Nanobody design against a bacterial TIGR02450 family Trp-rich protein

The starting nanobody (VHH) covered a strand surface of the target, a bacterial TIGR02450 family Trp-rich protein, where two phenylalanines lay among polar and charged residues. All structures and outcomes here were computed, and none was tested experimentally.

Target: MIHRKKLLRSKWTAINPQNKEKHFIVTQCFKEKGDKIKTVKLEAVYSKKSSFIEWSELQDNEKWLQGWQ

Starting binder: QVQLVESGGGSVQAGGSLRLSCAASGRTSSLRLMAWFRQAPGKERENVAVILWRSGFAYYAESVKGRFTISRDNAKNTVYLQMNSLKPEDTAVYYCAATTKLGPGQRLDSYYDYWGQGTQVTVSS

Numbering runs sequentially along each chain rather than by an antibody scheme, and residues are the binder's unless marked as the target's. Initially, CDR2 rested on target F30 and F52, CDR3 ran along target K49 to E54, and R32 in CDR1 formed a salt bridge with target E54. Each mutant was made from, and compared with, the best design so far.

1. With T99->S/L102->Y/Q106->M/D113->A, all in CDR3, the modelled interface deteriorated. No reliable pose emerged. L102 had packed against target F52, I53 and E54, and Q106 had hydrogen-bonded to the target F52 backbone. Tyrosine may have been too bulky, and methionine lacks glutamine's polar amide. T99 and D113 had made no lasting contact.

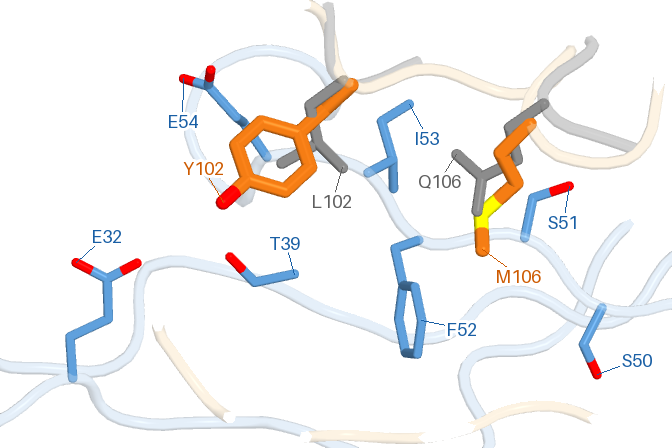
L102->Y/Q106->M overlaid on the earlier pose near target F52, I53 and E54, with old side chains gray, new ones orange and target residues blue. Dashes in these pictures mark polar contacts in a single prediction; a bond that most other predictions lack is treated as absent in the text.

2. R54->K/P104->R/L108->Y left the modelled interface essentially unchanged. In CDR3, P104 had rested on target I53, whereas arginine lay against target F24 and W64 and hydrogen-bonded to the target N16 backbone. Y108 added a hydrogen bond to target N19, while position 54 in CDR2 lost its faint contact with target E32. The new contacts brought no net gain, and the starting design was kept.

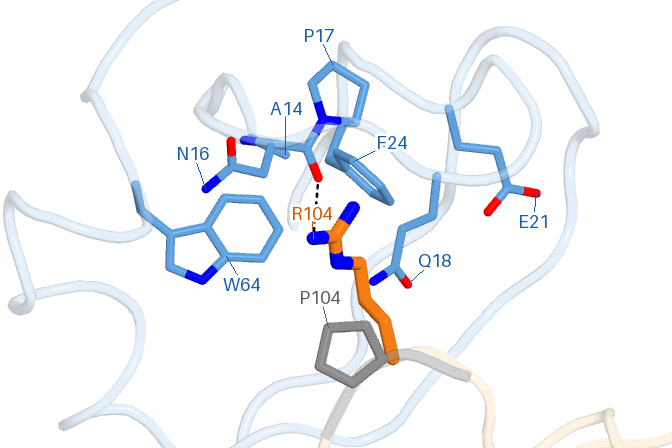
P104->R with target N16, F24 and W64.

3. The CDR2 mutant V50->A/L52->P/Y59->N was inferior by the score. Its placement was uncertain. All three original residues had touched target F52, with L52 also reaching target F30 and T39, and Y59 bonding to the target S50 backbone. The replacements probably stripped cover from the phenylalanine, and proline may have distorted the loop.

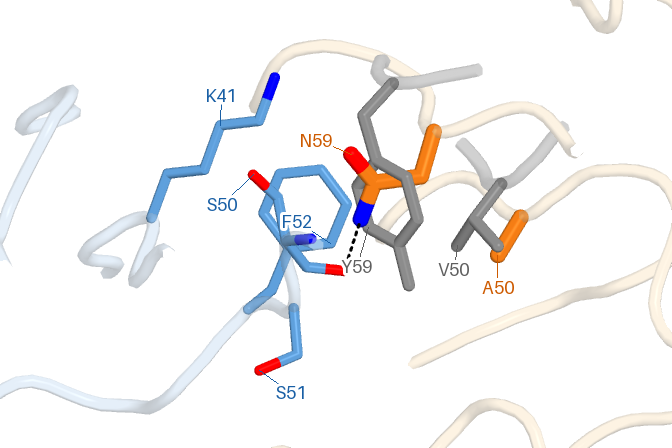
Y59->N/V50->A with target S50, S51 and F52.

4. L33->A/K101->R/Q106->D/R107->D made the modelled interface deteriorate. The binder had no dependable position on the target. R107 had formed a salt bridge with target E21, packed against target K49 and hydrogen-bonded to target S50 and S51. Aspartate is much shorter and could repel that glutamate. L33 had only grazed target F52, and K101 had no stable partner.

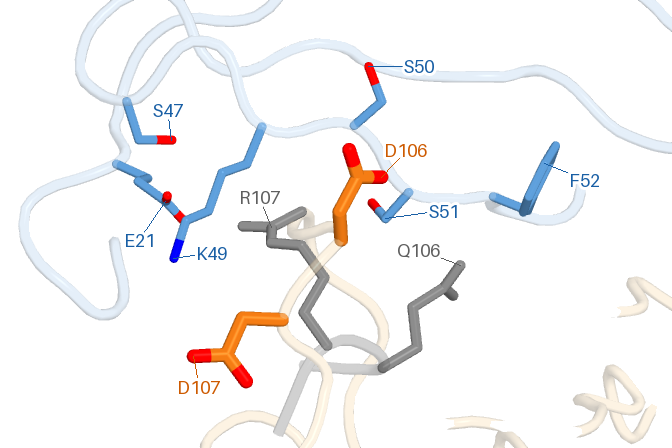
R107->D/Q106->D with target E21, K49 and S50 to F52.

5. L33->E/F57->L/L102->G/G103->S proved inferior by the score. No trustworthy pose was found. Glycine removed the leucine side chain that had covered target F52 to E54, and F57 in CDR2 lost the ring that had met target F30. L33 and G103 had both brushed target F52, so lost packing and added polarity there may each have hurt.

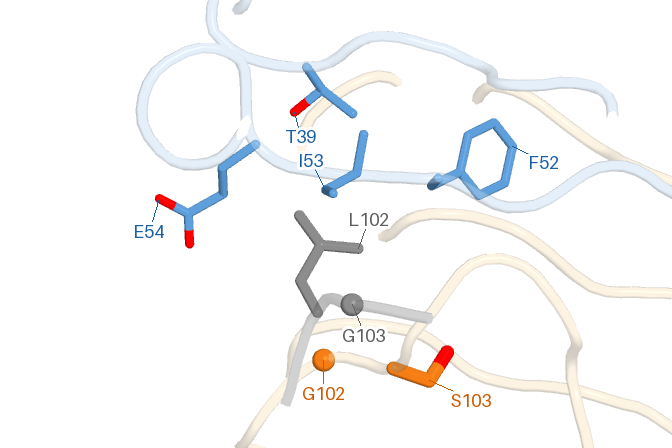
L102->G/G103->S overlaid on the earlier pose near target F52, I53 and E54.

6. The modelled interface deteriorated under T99->S/Q106->D/R107->D. The pose was unresolved, as in mutant 4, which shared both aspartates. Because T99 had no regular contact, suspicion fell on that pair, which replaced the residues bonding to target E21 and S50 to F52. The two could not be judged separately.

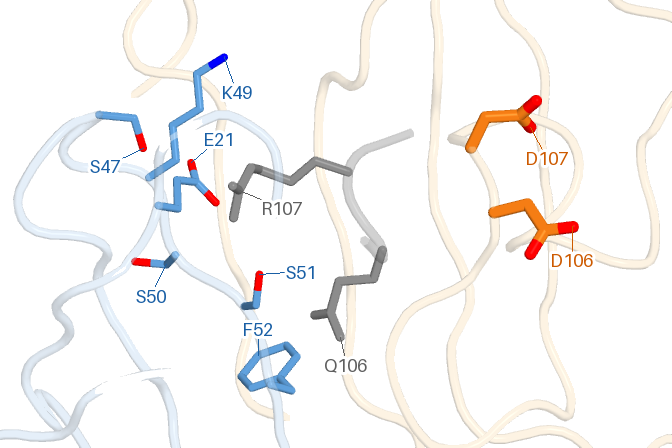
Q106->D/R107->D overlaid on the earlier pose near target E21, K49 and F52.

7. F57->I/L102->D came out inferior by the score. It could not be placed with confidence. Isoleucine offered target F30 no aromatic partner, while aspartate put a negative charge where leucine had lain against target F52, I53 and the acidic E54. Either substitution could have been responsible.

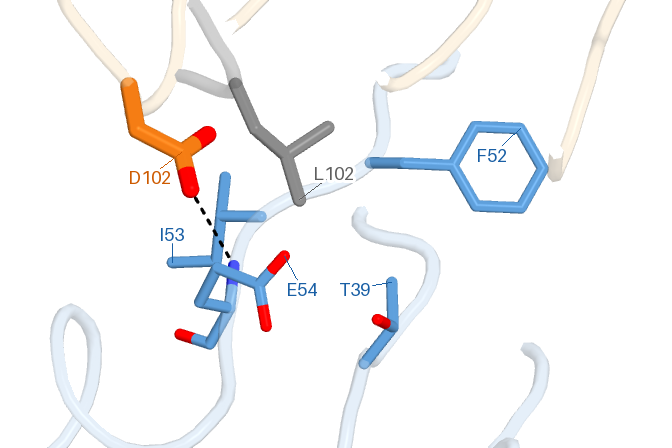
L102->D with target F52, I53 and E54.

8. With L52->D/R54->K/Q106->D/R107->Y, the modelled interface improved greatly. Y107 replaced the salt bridge to target E21 with a hydrogen bond and packed against target E21 and K49. Being neutral, it plausibly avoided arginine's repulsion by that lysine. D106 kept the bond to the target F52 backbone, suggesting that D107 had been the greater problem in mutants 4 and 6. D52 retained only leucine's contact with target F52, and K54 had no steady partner.

   Elsewhere, G103 gained a backbone-to-backbone hydrogen bond with target F52, R32 bonded to target T39, and P104 moved from target I53 to target F24. No single substitution could be credited, and all four were carried forward in the new best design so far.

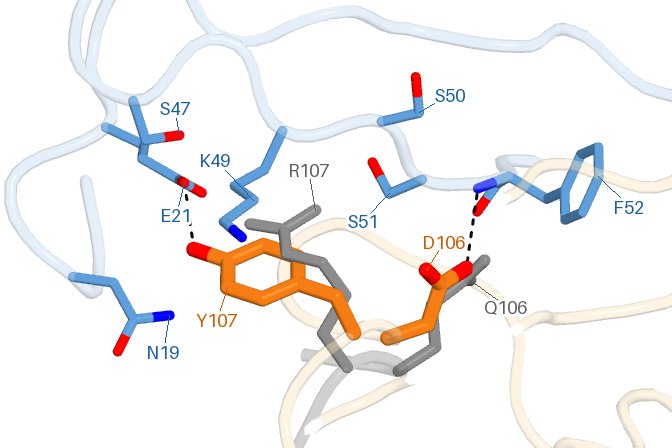
R107->Y/Q106->D with target E21, K49, S51 and F52.

9. A58->E/Y59->F/G103->S was far inferior by the score. No credible pose remained. Phenylalanine lacks the hydroxyl with which Y59 could bond to the target S50 backbone, and serine may have crowded the close approach of G103 to the target F52 backbone. A58, in CDR2, had only skimmed that residue.

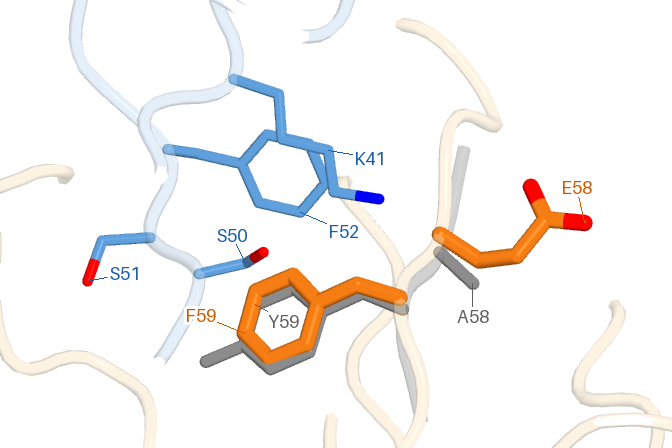
Y59->F/A58->E with target K41, S50 and F52.

10. Y59->N/D106->N/Y107->V caused the modelled interface to deteriorate sharply. The binder's position became uncertain. Two rings were lost, one against target S50 and F52 and the other against target E21 and K49, and valine could not replace the hydrogen bond to the glutamate. N106 kept aspartate's shape, but its effect was not isolated.

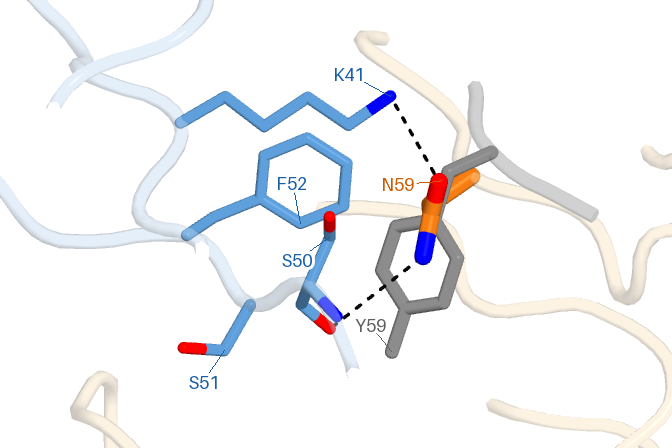
Y59->N with target S50, S51 and F52.

11. Y59->Q/D106->N/Y107->K ranked as much inferior by the score. It too lacked a reliable pose. Glutamine can hydrogen-bond but has no ring to lay against target F52. Lysine might have paired with target E21, but it also returned a positive charge to the vicinity of target K49.

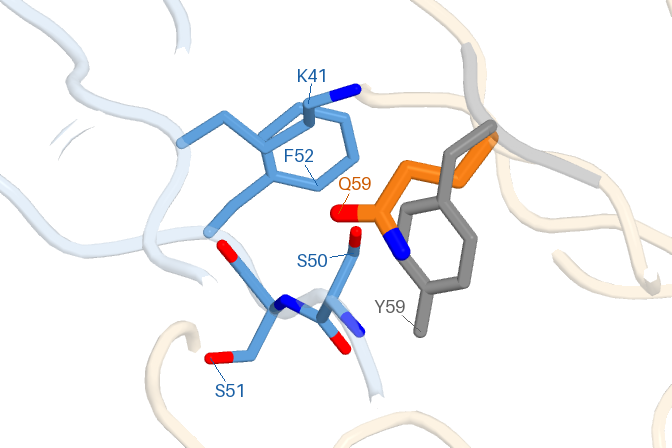
Y59->Q overlaid on the earlier pose near target S50 and F52.

12. For P104->K/D106->S, the modelled interface deteriorated. K104 kept proline's packing on target F24 and W64 and added a bond to the target N16 backbone, while the G105 backbone bonded to target S51. However, S106 hardly reached the target strand and lost the bond to its F52 backbone, and Y59 lost its bond to target S50. These losses apparently outweighed the gains.

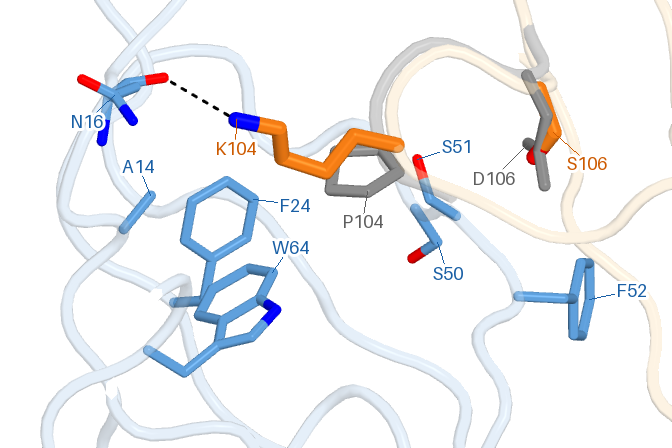
P104->K/D106->S with target N16, F24, F52 and W64.

13. F57->W/Y59->T/Y107->L was inferior by the score, and by a wide margin. Its pose was not dependable. Threonine was probably too short to stand in for Y59 at target S50 and F52, and leucine's side chain could not hydrogen-bond to target E21. Whether tryptophan fitted against target F30 remained unknown.

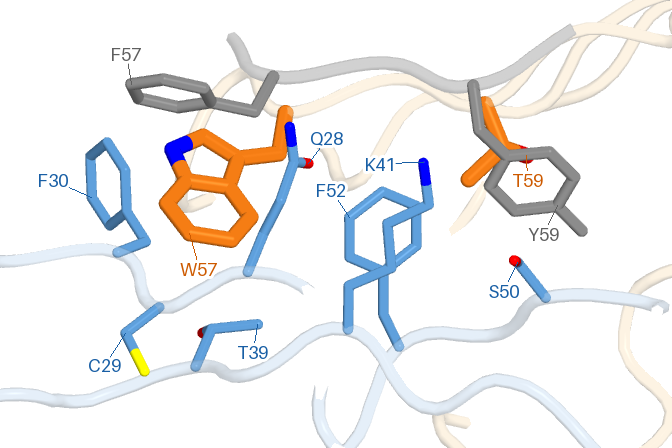
Y59->T/F57->W with target F30, S50 and F52.

14. The modelled interface deteriorated severely with R32->V/Y59->F/Y107->M/L108->Y. No pose could be trusted. The substitutions removed the polar groups through which R32 had engaged target T39 and E54, Y59 the target S50 backbone, and Y107 target E21, a likely reason for the decline. L108 had been only marginally in contact with target N19.

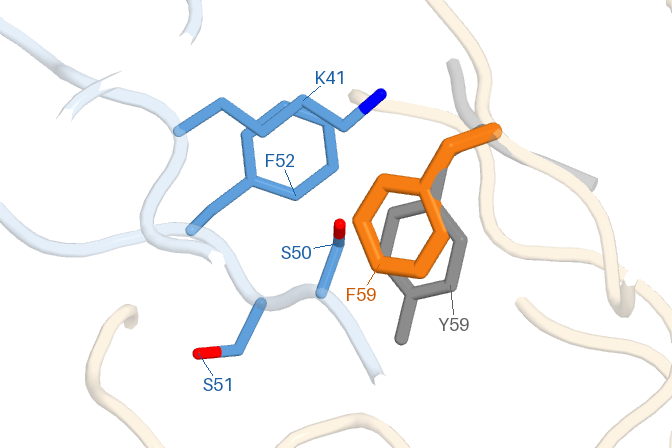
Y59->F with target S50, S51 and F52.

15. Y59->H/P104->R was superior by the score. Histidine preserved tyrosine's bond to the target S50 backbone and its packing on target S50 and F52. Unlike the other replacements at 59, it combined a ring with a hydrogen-bond donor. R104 added a bond to the target N16 backbone while still lying against target F24 and W64, aromatic rings that generally suit a cation.

    F57 also reached target C29, and the backbones of A58 and G105 bonded to target K41 and S51, respectively. R104 had brought no net gain in mutant 2, so the benefit may have depended on its context or on H59. Both substitutions were carried forward.

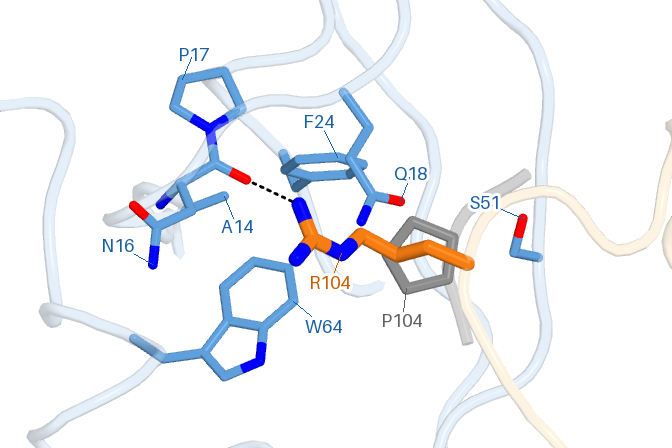
P104->R with target N16, F24 and W64.

16. W53->I/T100->E/Y111->F improved the modelled interface. None of these positions, one in CDR2 and two in CDR3, touched the target consistently before or after. R104 gained packing on target Q18, but the contacts did not really explain the result, and an effect on loop shape was only a possibility. All three substitutions were kept.

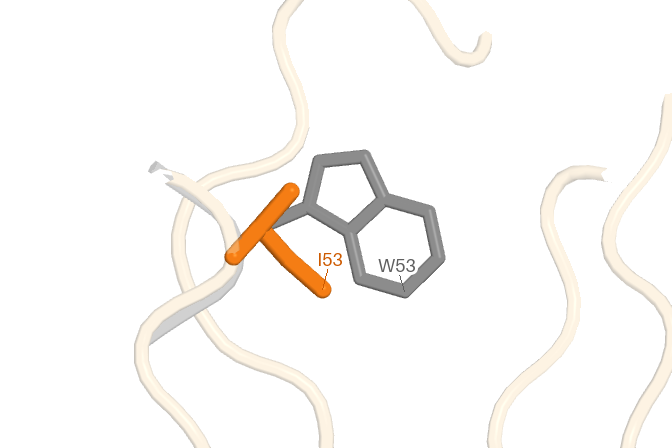
W53->I, with no target residue close enough to be drawn.

Mutant 16 was the best design overall, with a confidently predicted interface far superior to the starting one by the score. It combined the substitutions of mutants 8, 15 and 16.

Final binder: QVQLVESGGGSVQAGGSLRLSCAASGRTSSLRLMAWFRQAPGKERENVAVIDIKSGFAHYAESVKGRFTISRDNAKNTVYLQMNSLKPEDTAVYYCAATEKLGRGDYLDSFYDYWGQGTQVTVSS

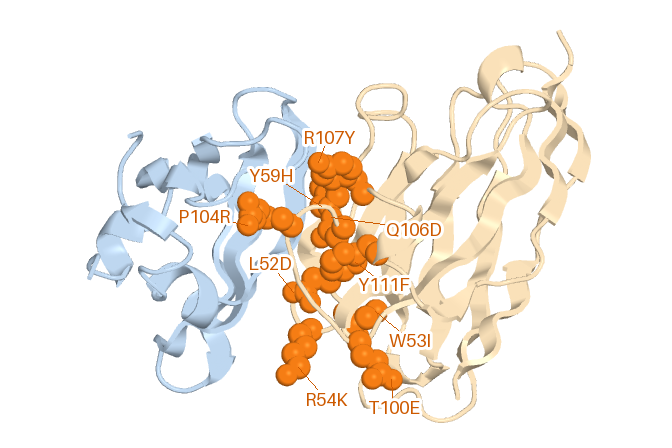
The final complex, with the target pale blue, the binder pale orange and side chains that differ from the start as orange spheres.

The predictions favored a binder that surrounded target F52, packing against it with L33, V50, D52, F57, H59 and L102 and bonding to its backbone through G103 and D106. Position 59 appeared to need a ring that could donate a hydrogen bond to target S50, and position 107 did best as a neutral, polar aromatic between target E21 and K49. At the edges, the best design used phenylalanine at 57 against target F30, arginine at 32 against target T39 and E54, and arginine at 104 against target N16, F24 and W64.

The predictions disfavored mutants with phenylalanine or a ringless residue at 59, an acidic or aliphatic residue or lysine at 107, serine at 103 or 106, or any tested replacement of F57 or L102. Because every mutant carried several substitutions, these preferences remained inferences about individual positions.